The target was the addiction module toxin RelE from Spirochaetota.

Target sequence: MPTFEKQWKEANLSDDDLKDLEVFLCEHPEAGDLIQGTGGLRKLRWSIPGKGKSGGIRTLYVDFAAYEQIHMITCFRKANKESLSKAEKQSIKSLIDQIKDNLRKKRSSK

Starting nanobody, numbered sequentially along the chain: QVQLVETGGGLVQPGGSLRLSCTASGFTIIDLPMTWYRQAPGKQRELVAVINDSSSYINYTDSVRGRFTISRDNTKNMVYLQMNSLKPEDTAVYYCNVGSGSSWGQGTQVTVSS

Every structure and binding outcome here came from prediction, not measurement.

## Round 1: Ser56Arg

The first swap, Ser56Arg, replaced a serine in the binder's CDR2 that hydrogen-bonded to target Asp33. With it, the binder ranked alongside the parent sequence in predicted binding. Arginine formed a salt bridge with the same aspartate, apparently trading one polar link for another of similar worth, and serine stayed.

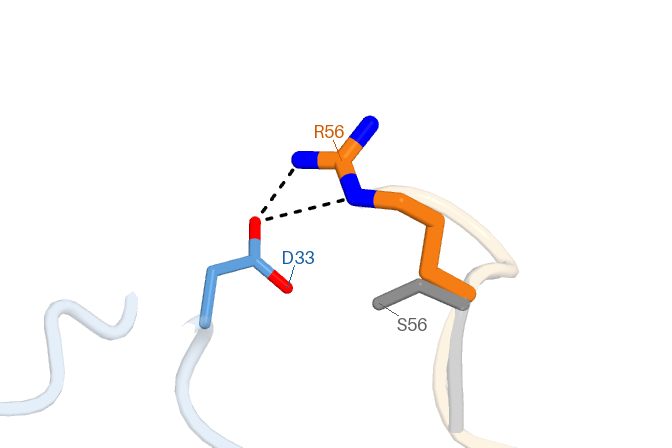
Ser56Arg beside target Asp33, with the old side chain gray, the new one orange and the target blue. The close-ups each come from a single predicted structure, whose polar contacts are dashed; the description keeps to bonds found in a majority of the models.

## Round 2: Asp31Met

Asp31Met removed a CDR1 aspartate that formed salt bridges with target Arg45 and Arg58, lay against Arg45 and Gly56, and hydrogen-bonded to the backbones of Trp46 and Gly56. In two words, the prediction was much worse. No reliable binding pose emerged, probably because neutral methionine could not pair with the arginines.

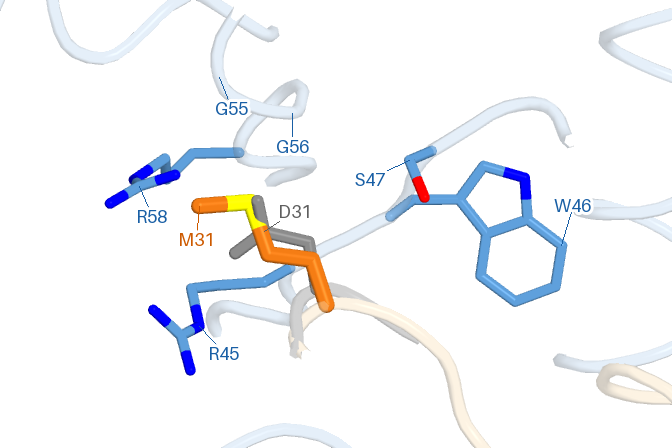
Asp31Met among target Arg45, Trp46, Gly56 and Arg58.

## Round 3: Tyr57Thr

In CDR2, Tyr57Thr replaced a tyrosine that rested on target His28, Glu30 and Ala31 and hydrogen-bonded to His28. This variant was predicted to bind far less tightly than the parent sequence. It could not be placed with confidence, and threonine was likely too short to cover the same loop surface.

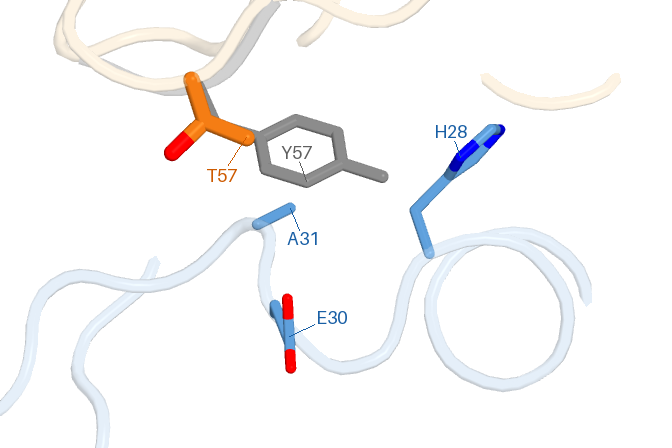
Tyr57Thr laid onto the parent's pose, with target His28, Glu30 and Ala31.

## Round 4: Val50Leu

Val50Leu enlarged a CDR2 side chain touching target Phe24 and His28. My read of the prediction was probably no real difference in affinity, and valine stayed. Leucine kept both partners. Binder Ile30 and Asp53 gained hydrogen bonds to target Arg45, while binder Tyr57 and Ser100 lost their packing against target His28 and Val23, respectively. These shifts may have cancelled out.

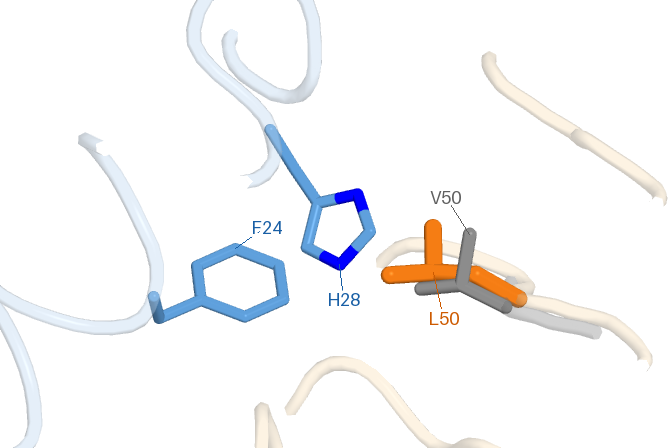
Val50Leu next to target Phe24 and His28.

## Round 5: Pro33Tyr

The binder was altered by Pro33Tyr, at a CDR1 proline nestled against target Phe24, Leu44 and Trp46. Its modelled grip was thereby greatly loosened. There was no dependable pose to inspect, but tyrosine was plausibly too bulky for this hydrophobic patch.

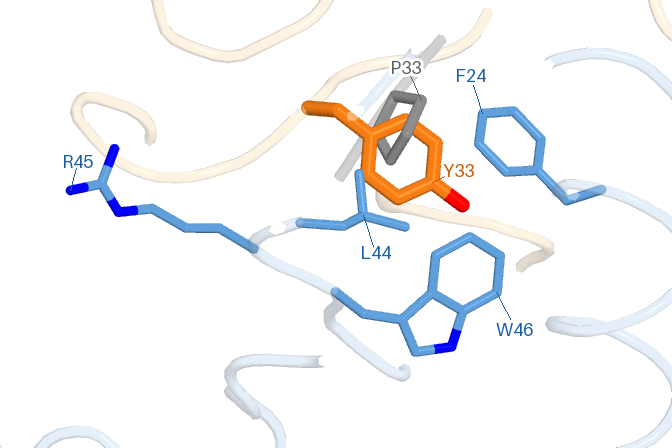
Pro33Tyr with target Phe24, Leu44, Arg45 and Trp46.

## Round 6: Asp31Glu

Asp31Glu lengthened the CDR1 acid that paired with target Arg45 and Arg58, keeping its charge. For this variant, predicted affinity declined. Glutamate retained the Arg58 salt bridge and the hydrogen bonds to target Trp46 and Gly56, but lost the Arg45 salt bridge and the close fit against Arg45 and Gly56. Charge likely made this milder than methionine, yet length seemed to matter too.

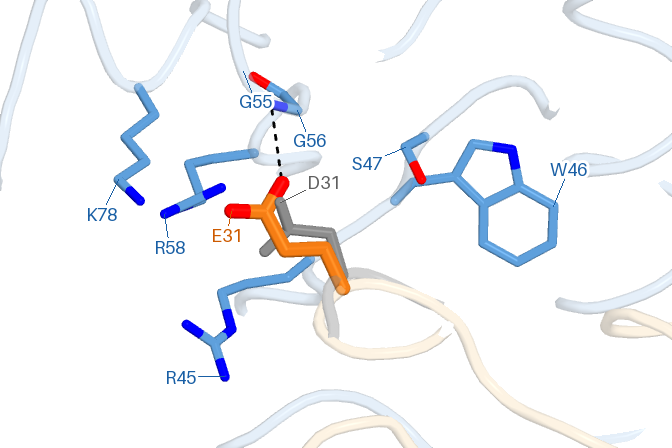
Asp31Glu among target Arg45, Trp46, Gly56, Arg58 and Lys78.

## Round 7: Ser56Gly

Ser56Gly removed the side chain of the CDR2 serine that bonded to target Asp33. With this swap, the binder ranked far below the parent sequence in predicted binding.

Glycine made no lasting contact, and the pose shifted. Binder Phe27 left target Pro49, and binder Asp31 lost its backbone bond to target Trp46 and its packing against target Gly56. New contacts with target Arg45 and His28 did not compensate. Since arginine had been tolerated, the likely cause was the missing link to Asp33, a floppier loop, or both.

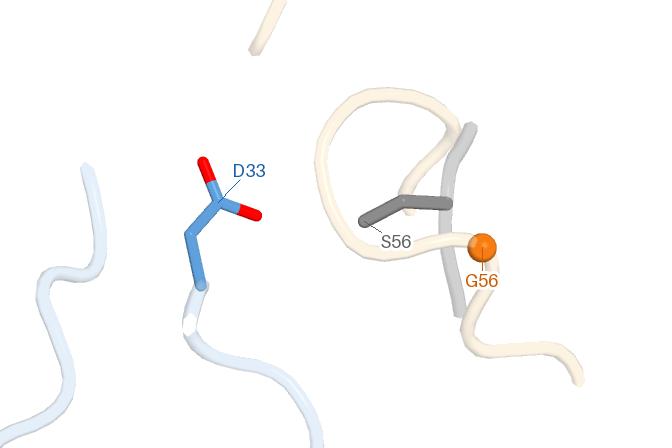
Ser56Gly beside target Asp33.

## Round 8: Pro33Ser

Pro33Ser put a small polar residue where the CDR1 proline met target Phe24, Leu44 and Trp46. The computed outcome, summed up briefly, was far worse. No convincing pose was found. Bulk could not explain this loss, so serine and tyrosine together suggested a need for proline's compact nonpolar ring or its rigid backbone.

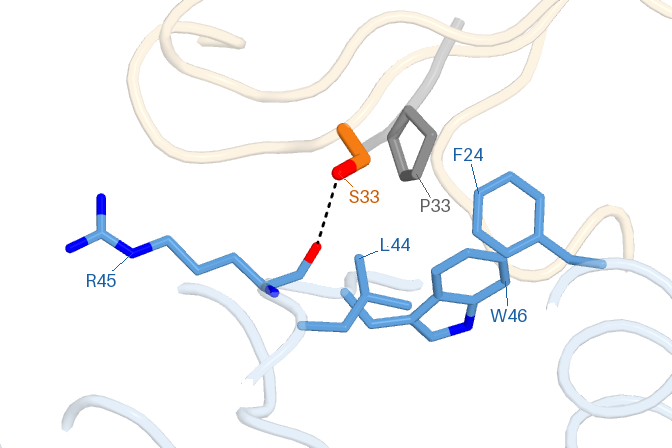
Pro33Ser with target Phe24, Leu44, Arg45 and Trp46.

## Round 9: Leu32Glu

Leu32Glu introduced a charge at the CDR1 leucine lying against target Trp46, Ser47 and Pro49. The variant was modelled as binding much less tightly than the parent sequence. Its placement was uncertain, but burying a carboxylate against tryptophan and proline would likely have been costly.

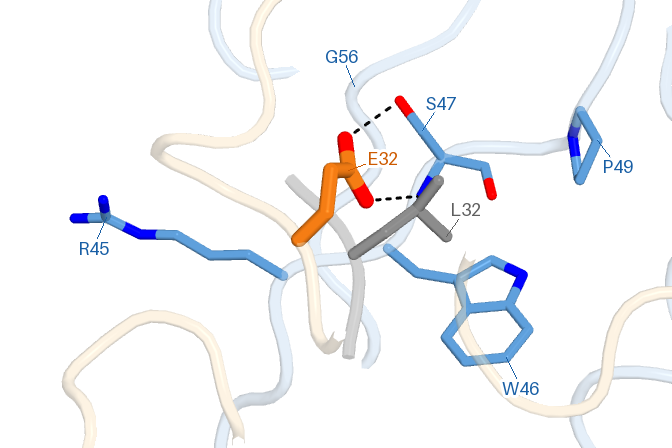
Leu32Glu near target Arg45, Trp46, Ser47 and Pro49.

## Round 10: Leu32Tyr

Leu32Tyr replaced the same leucine, presenting an aromatic ring to target Trp46, Ser47 and Pro49. I read the prediction as a probable large loss in affinity. No trustworthy pose resulted. Taken with glutamate, this suggested that leucine's size and shape mattered as well as its hydrophobicity.

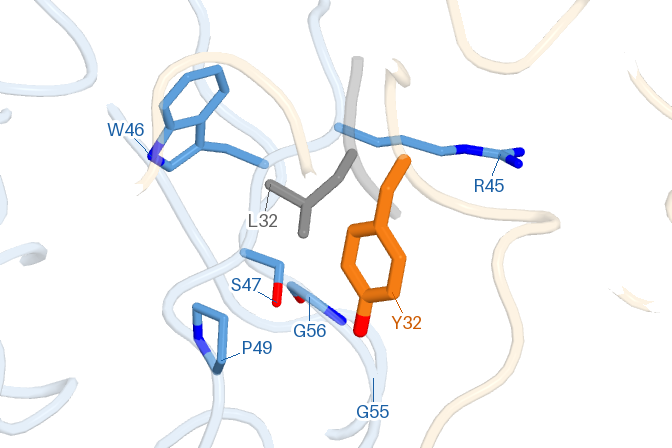
Leu32Tyr near target Arg45, Trp46, Ser47 and Pro49.

## Round 11: Asp53Glu

Asp53Glu extended a CDR2 aspartate that leaned on target Arg45 and formed a salt bridge with it. The predicted grip was thereby tightened, and the variant became the parent sequence.

Glutamate still lay against Arg45 but exchanged the salt bridge for a hydrogen bond to its backbone. Binder Ile30 gained a backbone hydrogen bond to that arginine, and binder Leu47 met target His28. The extra reach may have let the loops settle better along the target strand.

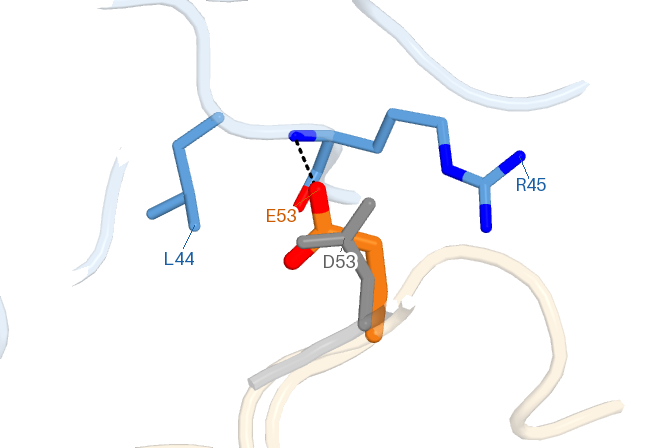
Asp53Glu beside target Leu44 and Arg45.

## Round 12: Asn52Phe

Asn52Phe replaced the CDR2 asparagine that hydrogen-bonded to the backbone of target Ala31. Predicted affinity fell steeply from that of the new parent sequence. The complex could not be modelled confidently. Phenylalanine's side chain could not supply that bond and may also have crowded the site.

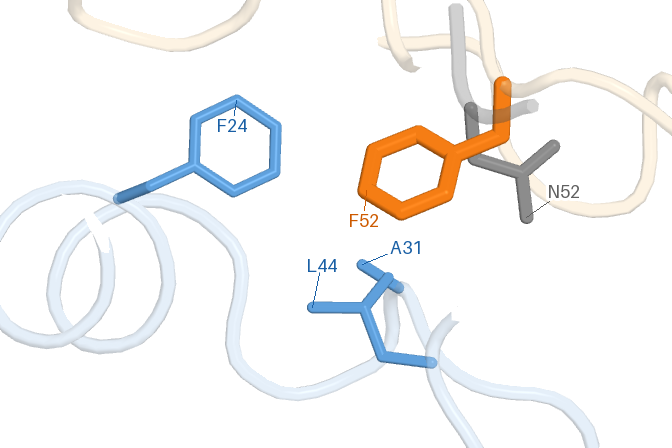
Asn52Phe with target Phe24, Ala31 and Leu44.

## Round 13: Ser100Ile

In CDR3, Ser100Ile replaced a serine that touched Val23 and Phe24 on a target helix and hydrogen-bonded to its Glu27. With isoleucine, the binder was predicted to rank far below the parent sequence. No clear pose emerged, perhaps because the hydroxyl was gone or the branched side chain did not fit.

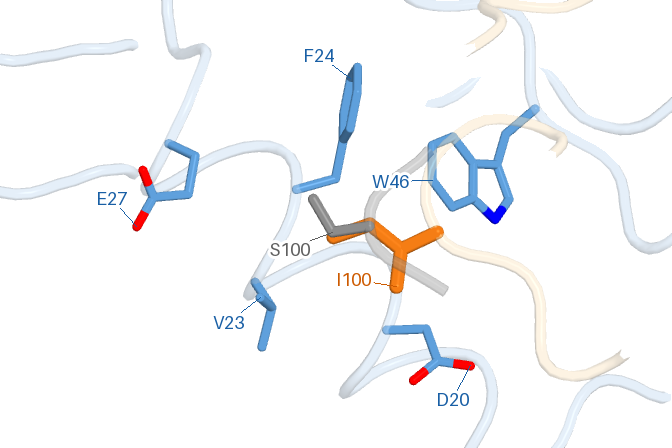
Ser100Ile near target Asp20, Val23, Phe24 and Glu27.

## Round 14: Ser102Pro

Ser102Pro changed a CDR3 residue that had no persistent contact with the target. In a word, predicted binding was better, and the swap joined Asp53Glu in the parent sequence.

Proline made no steady contact either. Binder Trp104 now rested on target Pro49 in place of binder Val98, and binder Leu47 left target His28. The contacts did not clearly explain the gain, though proline may have stiffened the loop in a useful shape.

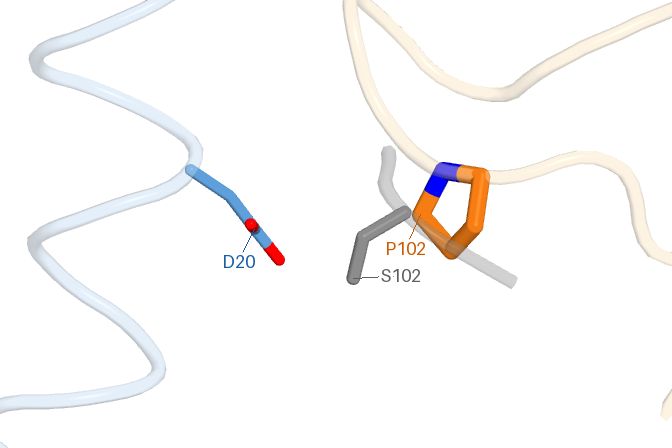
Ser102Pro with target Asp20.

## Round 15: Ile30Leu

Ile30Leu altered a CDR1 residue whose backbone hydrogen-bonded to target Arg45. This variant was expected to bind about as tightly as the parent sequence, and isoleucine stayed. Leucine kept the bond, which presumably depended little on the side chain.

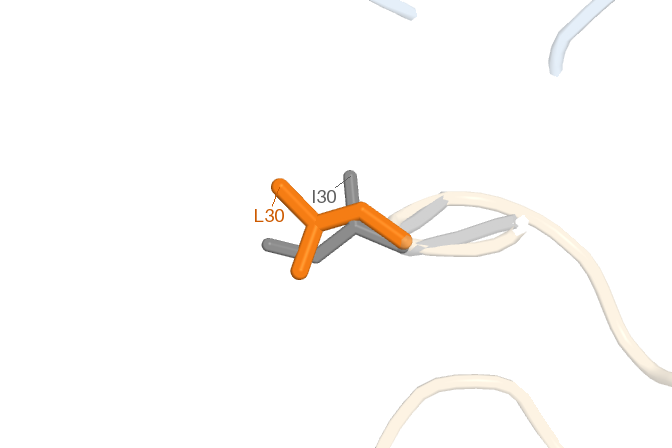
Ile30Leu, with no target residue close enough to be drawn.

## Round 16: Leu32Tyr

Leu32Tyr was tried with Glu53 and Pro102 now in the binder, replacing the leucine that sat against target Trp46, Ser47 and Pro49. My read was a large drop in predicted affinity from the parent sequence. The pose was again unresolved, suggesting that the retained swaps had not made room for the ring.

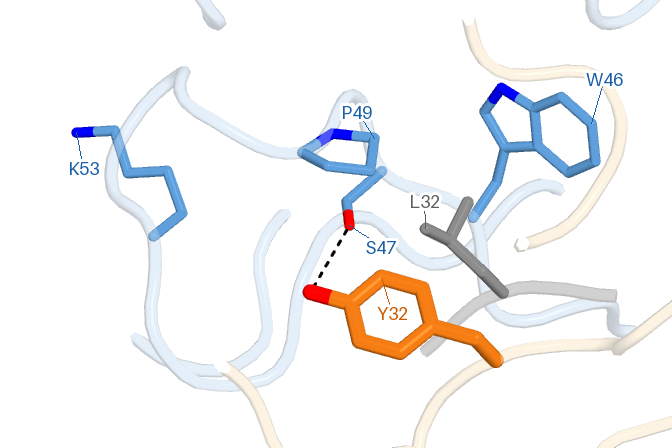
Leu32Tyr near target Trp46, Ser47, Pro49 and Lys53.

## The resulting design

The best design carried Asp53Glu and Ser102Pro and was predicted to bind better than the starting nanobody.

Final sequence: QVQLVETGGGLVQPGGSLRLSCTASGFTIIDLPMTWYRQAPGKQRELVAVINESSSYINYTDSVRGRFTISRDNTKNMVYLQMNSLKPEDTAVYYCNVGSGPSWGQGTQVTVSS

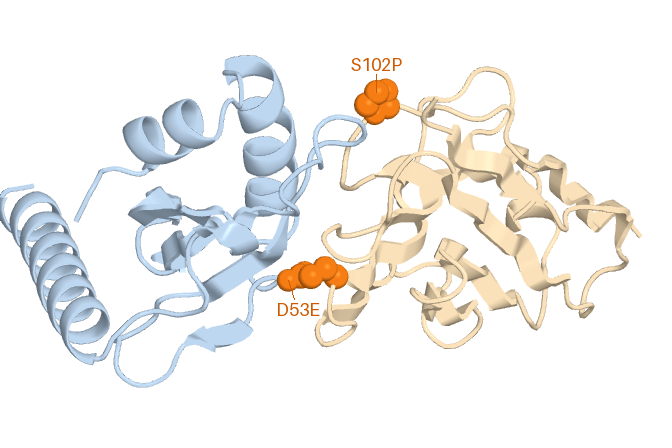
The final complex, with the target pale blue, the binder pale orange and the side chains from Asp53Glu and Ser102Pro as orange spheres.

## What the predictions favored

In CDR1, the predictions favored a short acid at position 31 against target Arg45, leucine at 32 against target Trp46, Ser47 and Pro49, and proline at 33 against target Phe24, Leu44 and Trp46. Every replacement tried at these positions lowered predicted binding.

In CDR2, they favored asparagine at 52 for the backbone of target Ala31, glutamate at 53 for the backbone of target Arg45, serine or arginine at 56 to engage target Asp33, and tyrosine's ring at 57 over target His28, Glu30 and Ala31. In CDR3, they favored a small hydrogen-bonding residue at 100 facing target Glu27, and proline at 102, just outside the contact surface.

Binder positions 30 and 50 accepted leucine without predicted benefit. The swaps to avoid were those that lengthened or neutralized the acid at 31, put an acid or an aromatic ring at 32, gave up proline at 33, added hydrophobic bulk at 52 or 100, or cut back the side chains at 56 or 57.